Client: The target is a tetratrico peptide repeat group 5 domain-containing protein from Tumebacillus, and the site is a mostly helical surface mixing hydrophobic and charged residues.

Target sequence: MLSTTYHFLFDVEPALVCAHPDLDGLHCLAERLYQKGKLQQAEQLFLQALAHPELDVHTETKVSVLEHLGLIATRNKLYEDAVQYFELALQAIDQA

Starting nanobody: DVQLVESGGGLVHPGGSLRLSCAASGRTSNLMVMGWFRQAPGKDREFVAAIKRSGDSTYYADSVQGRFTISRDNDKNSVYLQMNSLKPEDTAVYYCAATYGLRGVPEPESYFYWGRGTQVTVSS

How are its variants judged?

Consultant: Each is compared with the reference, the best design so far. All structures and binding outcomes here are computed, not measured.

Client: Binder M32, in CDR1, rests against target Q84, Y85 and L88. Should M32N be considered a gain-of-binding variant?

Consultant: No, it is predicted to lose binding. No reliable pose emerges, but asparagine may be too short and polar to replace methionine.

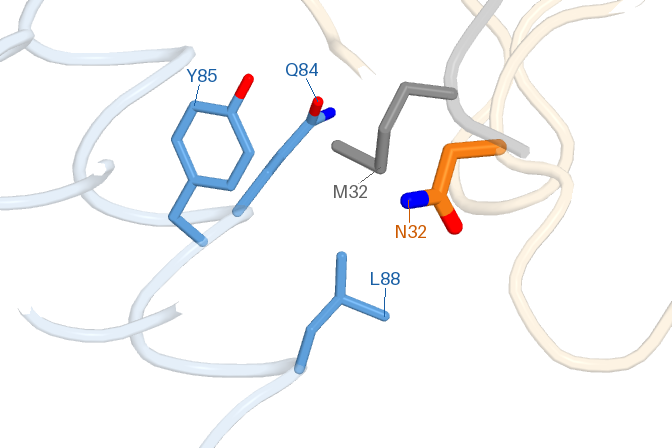
M32N near target Q84, Y85 and L88, with the old side chain gray, the new one orange and target residues blue. Each close-up shows one of several predicted models, with close polar atoms joined by dashes; some don't hold up in repeat predictions, and the text doesn't count them.

Client: At that same position, classify M32Y as affinity-enhancing, affinity-reducing or neutral.

Consultant: Affinity-reducing, by prediction. The placement is again uncertain; a rigid ring may fit less easily than flexible methionine.

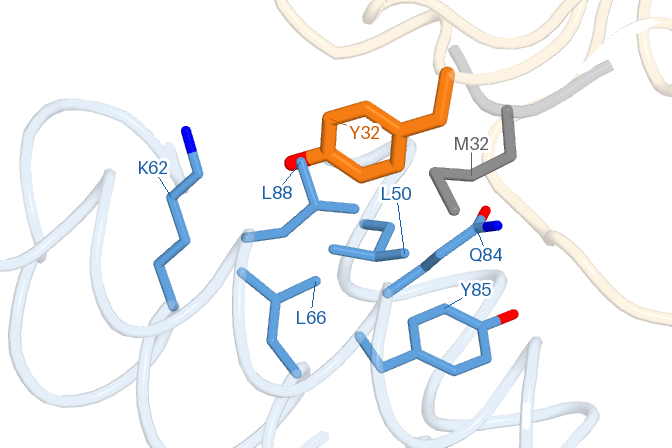
M32Y with target Q84, Y85 and L88.

Client: CDR1's R27 hydrogen-bonds to the backbone of target L50, A51 and H52 and salt-bridges D56. What happens if we go with R27V?

Consultant: Predicted binding gets weaker. There is no dependable pose, though valine's side chain cannot supply either kind of bond.

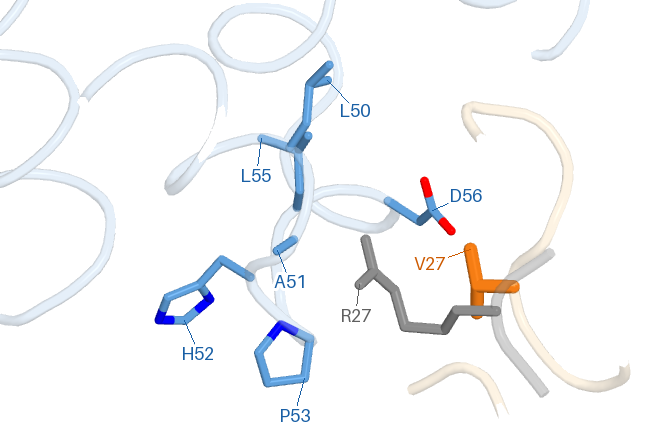
R27V with target L50, A51, H52 and D56.

Client: CDR3's Y100 lies against target L50 and A51, with a backbone hydrogen bond to Y85. Is Y100W a poorer binder than the reference?

Consultant: Yes, it is modelled as poorer. Its contacts are unresolved, but tryptophan may be too large here.

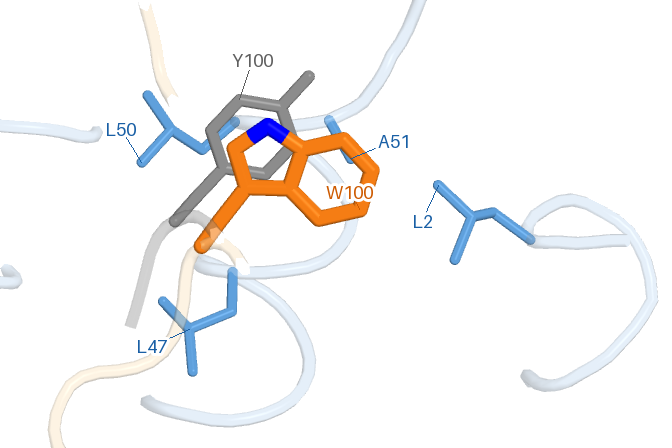
Y100W with target L47, L50 and A51.

Client: Back at binder R27, which pairs with target D56, does R27E favour binding or disfavour it?

Consultant: Disfavours it, the prediction says. No convincing complex forms; glutamate would plausibly repel D56 and cannot donate arginine's hydrogen bonds.

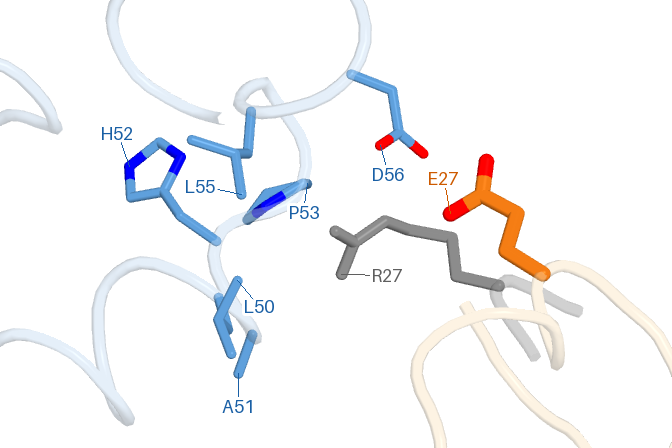
R27E with target L50, A51, H52 and D56.

Client: In CDR3, G101 grazes target L47 and Y85, while L102 contacts target D81 and Y85. What's the likely effect of G101R+L102F?

Consultant: Likely a loss in binding, as computed. Added bulk may disturb the loop, but no trustworthy pose or single substitution shows which is responsible.

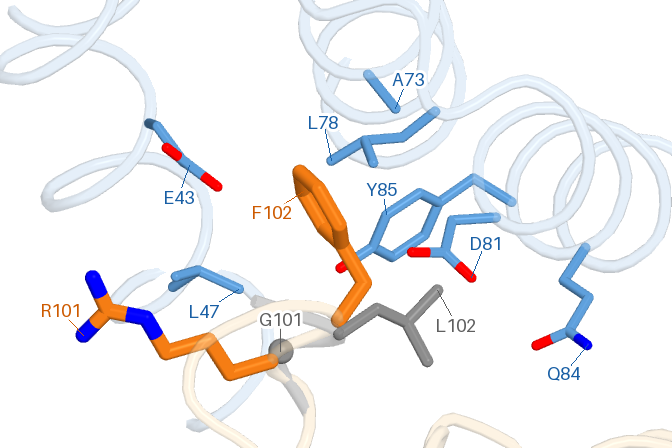
G101R+L102F with target L47, D81 and Y85.

Client: Binder R27 and Y100 both meet target L50 and A51. Should R27N+Y100W be considered a gain-of-binding variant?

Consultant: No, it is expected to lose binding. The pose is uncertain, and the result echoes earlier losses at both positions. The starting nanobody remains the reference.

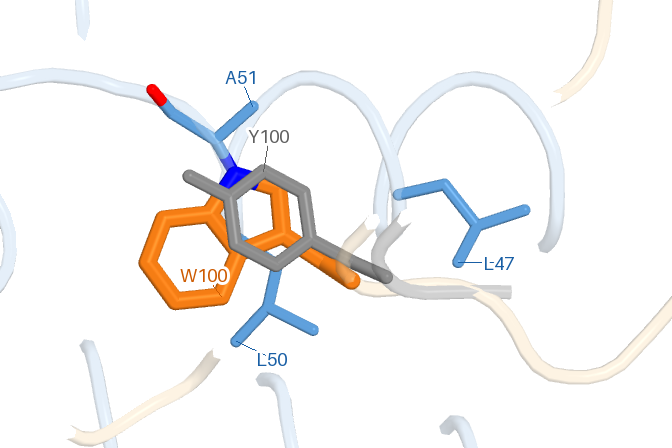
Y100W with target L47, L50 and A51.

Client: CDR2's G55 has no stable contact, and binder Y100 sits on target L50 and A51. How would you classify G55K+Y100L?

Consultant: Affinity-enhancing, by a large predicted margin, so it becomes the reference. K55 salt-bridges target E80, while L100 keeps tyrosine's contacts. Binder N30 gains target L50 and binder R53 hydrogen-bonds to target Q84, though binder M32 loses target L88. Charge pairing and a more compact hydrophobic residue could both help; neither is isolated.

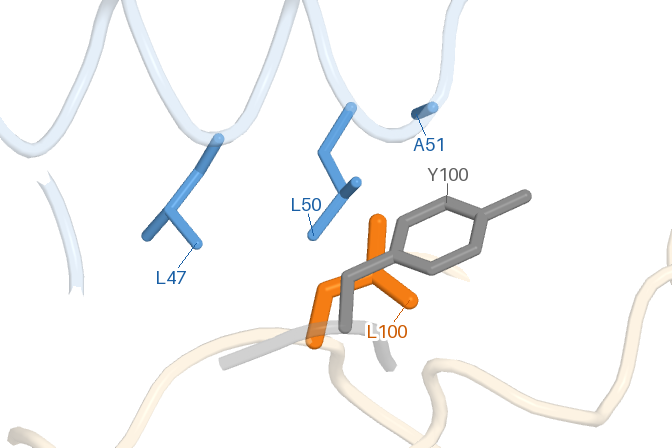
Y100L with target L47, L50 and A51.

Client: CDR1's N30 now touches target L50, and CDR3's Y113 brushes target A51. What happens with N30I+Y113D?

Consultant: Modelled binding gets weaker. I30 keeps L50, D113 makes no lasting contact, and binder R27 loses its hydrogen bond to target A51. Either substitution could be responsible.

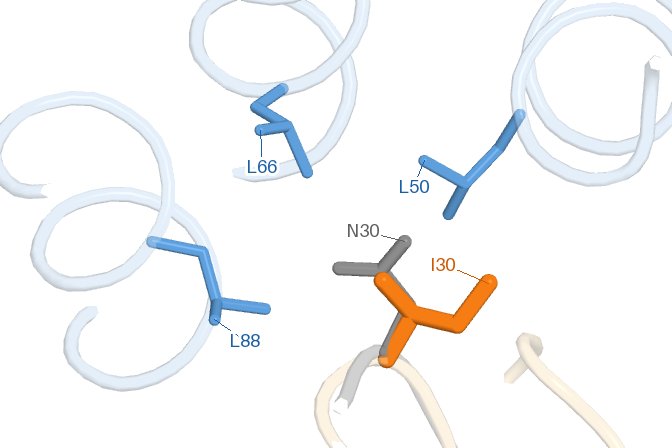
N30I with target L50, L66 and L88.

Client: Is N30Y, changing only that neighbour of target L50, a poorer binder than the reference?

Consultant: No, it is predicted to bind better, and is carried forward. Y30 spans target L50, L66 and L88 and hydrogen-bonds to K62. A ring covering leucines, with a hydroxyl for the lysine, seems to outweigh three lost links: binder R27 to target A51, binder R53's hydrogen bond to target Q84, and binder K55's salt bridge to target E80.

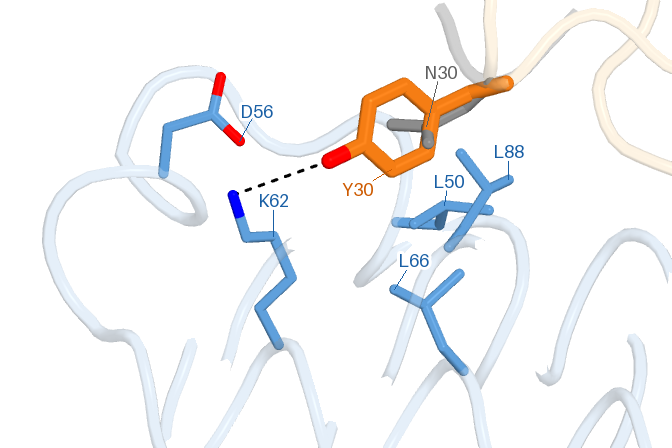
N30Y with target L50, K62, L66 and L88.

Client: CDR1's S29 only skims target L88, as binder Y113 does target A51. Does S29N+Y113K favour binding or disfavour it?

Consultant: Strongly disfavours it, as modelled. N29 settles against L88, K113 has no persistent partner, and binder F112 loses target L47. Both variants replacing Y113 fare worse, so it may support CDR3, but neither changes it alone.

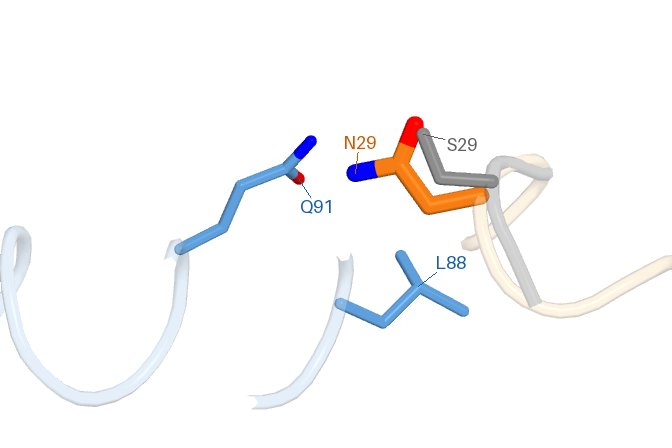
S29N with target L88 and Q91.

Client: Binder Y30 covers target L50, L66 and L88 and bonds to K62. What's the likely effect of Y30E?

Consultant: Likely a large loss in predicted binding. E30 salt-bridges K62 and retains L50 and L88, but gives up L66 and sits near target D56. Repulsion and lost ring packing probably outweigh the new bridge.

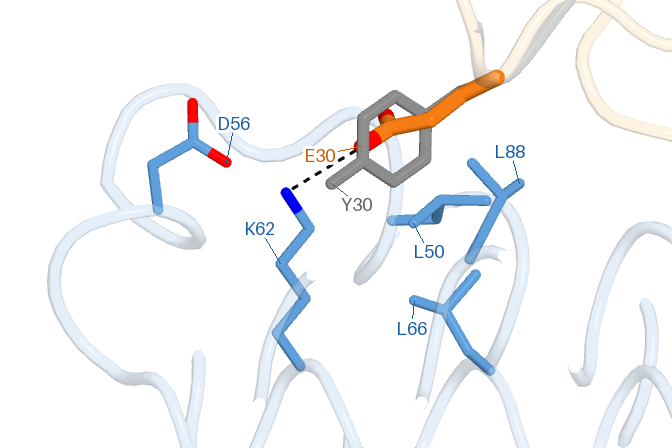
Y30E with target L50, D56, K62, L66 and L88.

Client: Binder L102 now lies against target L78, D81 and Y85. Should L102V be considered a gain-of-binding variant?

Consultant: Yes, it gains computed binding and becomes the reference. V102 keeps D81 and Y85, while binder R103 takes over target L78 and packs less against E43. The smaller side chain may give its neighbour room.

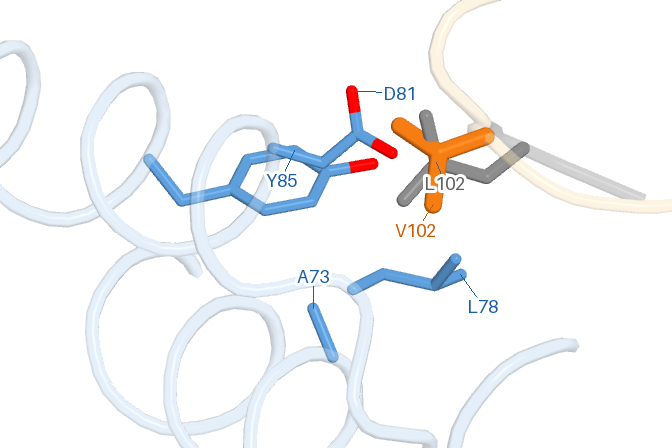
L102V with target L78, D81 and Y85.

Client: Binder M32 currently contacts target Q84 and Y85. How would you classify M32W?

Consultant: Affinity-reducing, with a large predicted drop. W32 adds target D81 and L88, hydrogen-bonding to the former, while binder Y30 loses packing against target K62. The contacts don't explain so large a loss, though crowding would also fit M32Y.

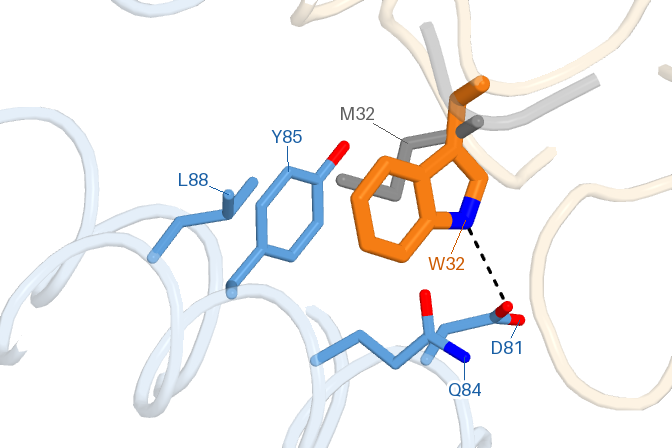
M32W with target D81, Q84, Y85 and L88.

Client: Binder R27 holds target D56 and the L50 backbone; binder Y30 meets target L50, K62, L66 and L88. What happens with R27G+Y30V?

Consultant: Binding is expected to weaken. G27 makes no consistent contact, and V30 reaches only L50. Both shortenings probably cost something, even though binder M32 picks up target D81.

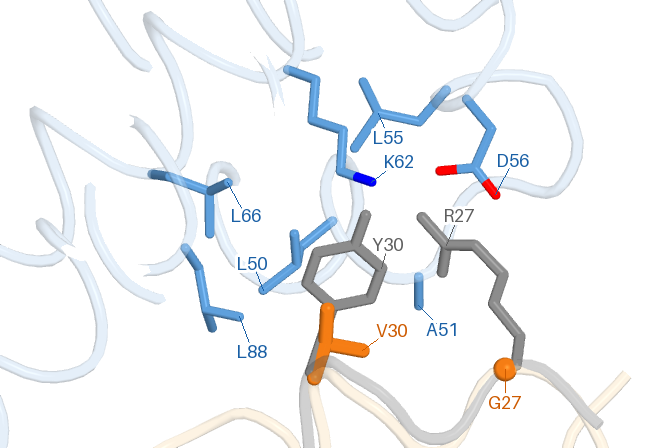
R27G+Y30V with target L50, D56, K62, L66 and L88.

Client: CDR3's R103 salt-bridges target E43 and lies along Q40, N76 and L78. Is R103L a poorer binder than the reference?

Consultant: Yes, poorer by prediction. L103 touches E43, N76 and L78 but loses Q40 and the salt bridge, suggesting the charge matters. Binder K55 regains its bridge to target E80, while binder Y30 loses packing against target K62.

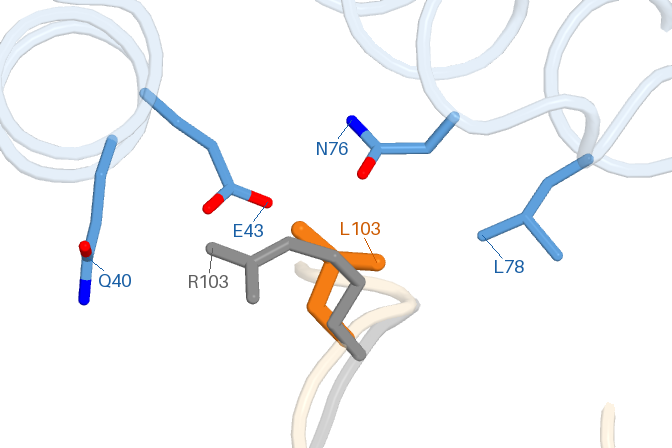
R103L with target Q40, E43, N76 and L78.

Client: Which design comes out best overall?

Consultant: The one carrying N30Y+G55K+Y100L+L102V, predicted to bind far better than the start, with a confidently modelled interface.

Its sequence: DVQLVESGGGLVHPGGSLRLSCAASGRTSYLMVMGWFRQAPGKDREFVAAIKRSKDSTYYADSVQGRFTISRDNDKNSVYLQMNSLKPEDTAVYYCAATLGVRGVPEPESYFYWGRGTQVTVSS

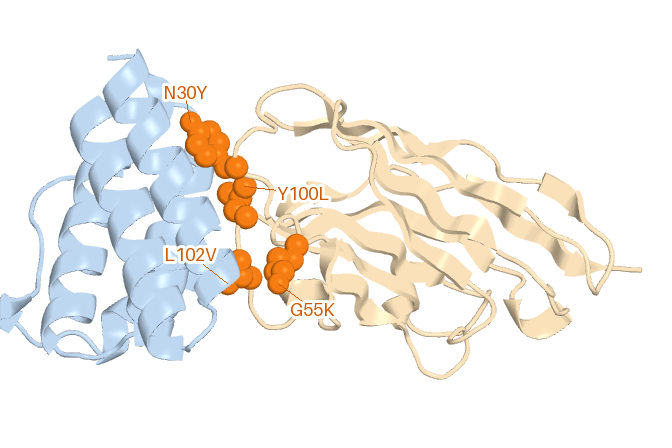
The final complex, with the target pale blue, the binder pale orange and side chains that differ from the start as orange spheres.

Client: So what does this target want from a binder?

Consultant: The predictions favour positive side chains facing its acidic residues: binder R27, K52 and R103 pair with target D56, D81 and E43, respectively. Binder K55 lies against target E80, though its salt bridge comes and goes, and binder R53 and S54 hydrogen-bond to target Q84 and D81.

They also favour carefully sized hydrophobic residues. Binder position 30 suits tyrosine, which covers the leucine patch and reaches target K62. Elsewhere, modest size serves well: binder M32 against target Q84 and Y85, binder L100 against target L50 and A51, and binder V102 against target D81 and Y85. Binder F112 covers target L47 and A51.

They argue against removing either arginine at 27 or 103, placing an acid near target D56, putting asparagine or large rings at 32, or using tryptophan at 100. More tentatively, keep binder Y113 and avoid extra bulk at 101 and 102. Extra contacts alone do not ensure better predicted binding.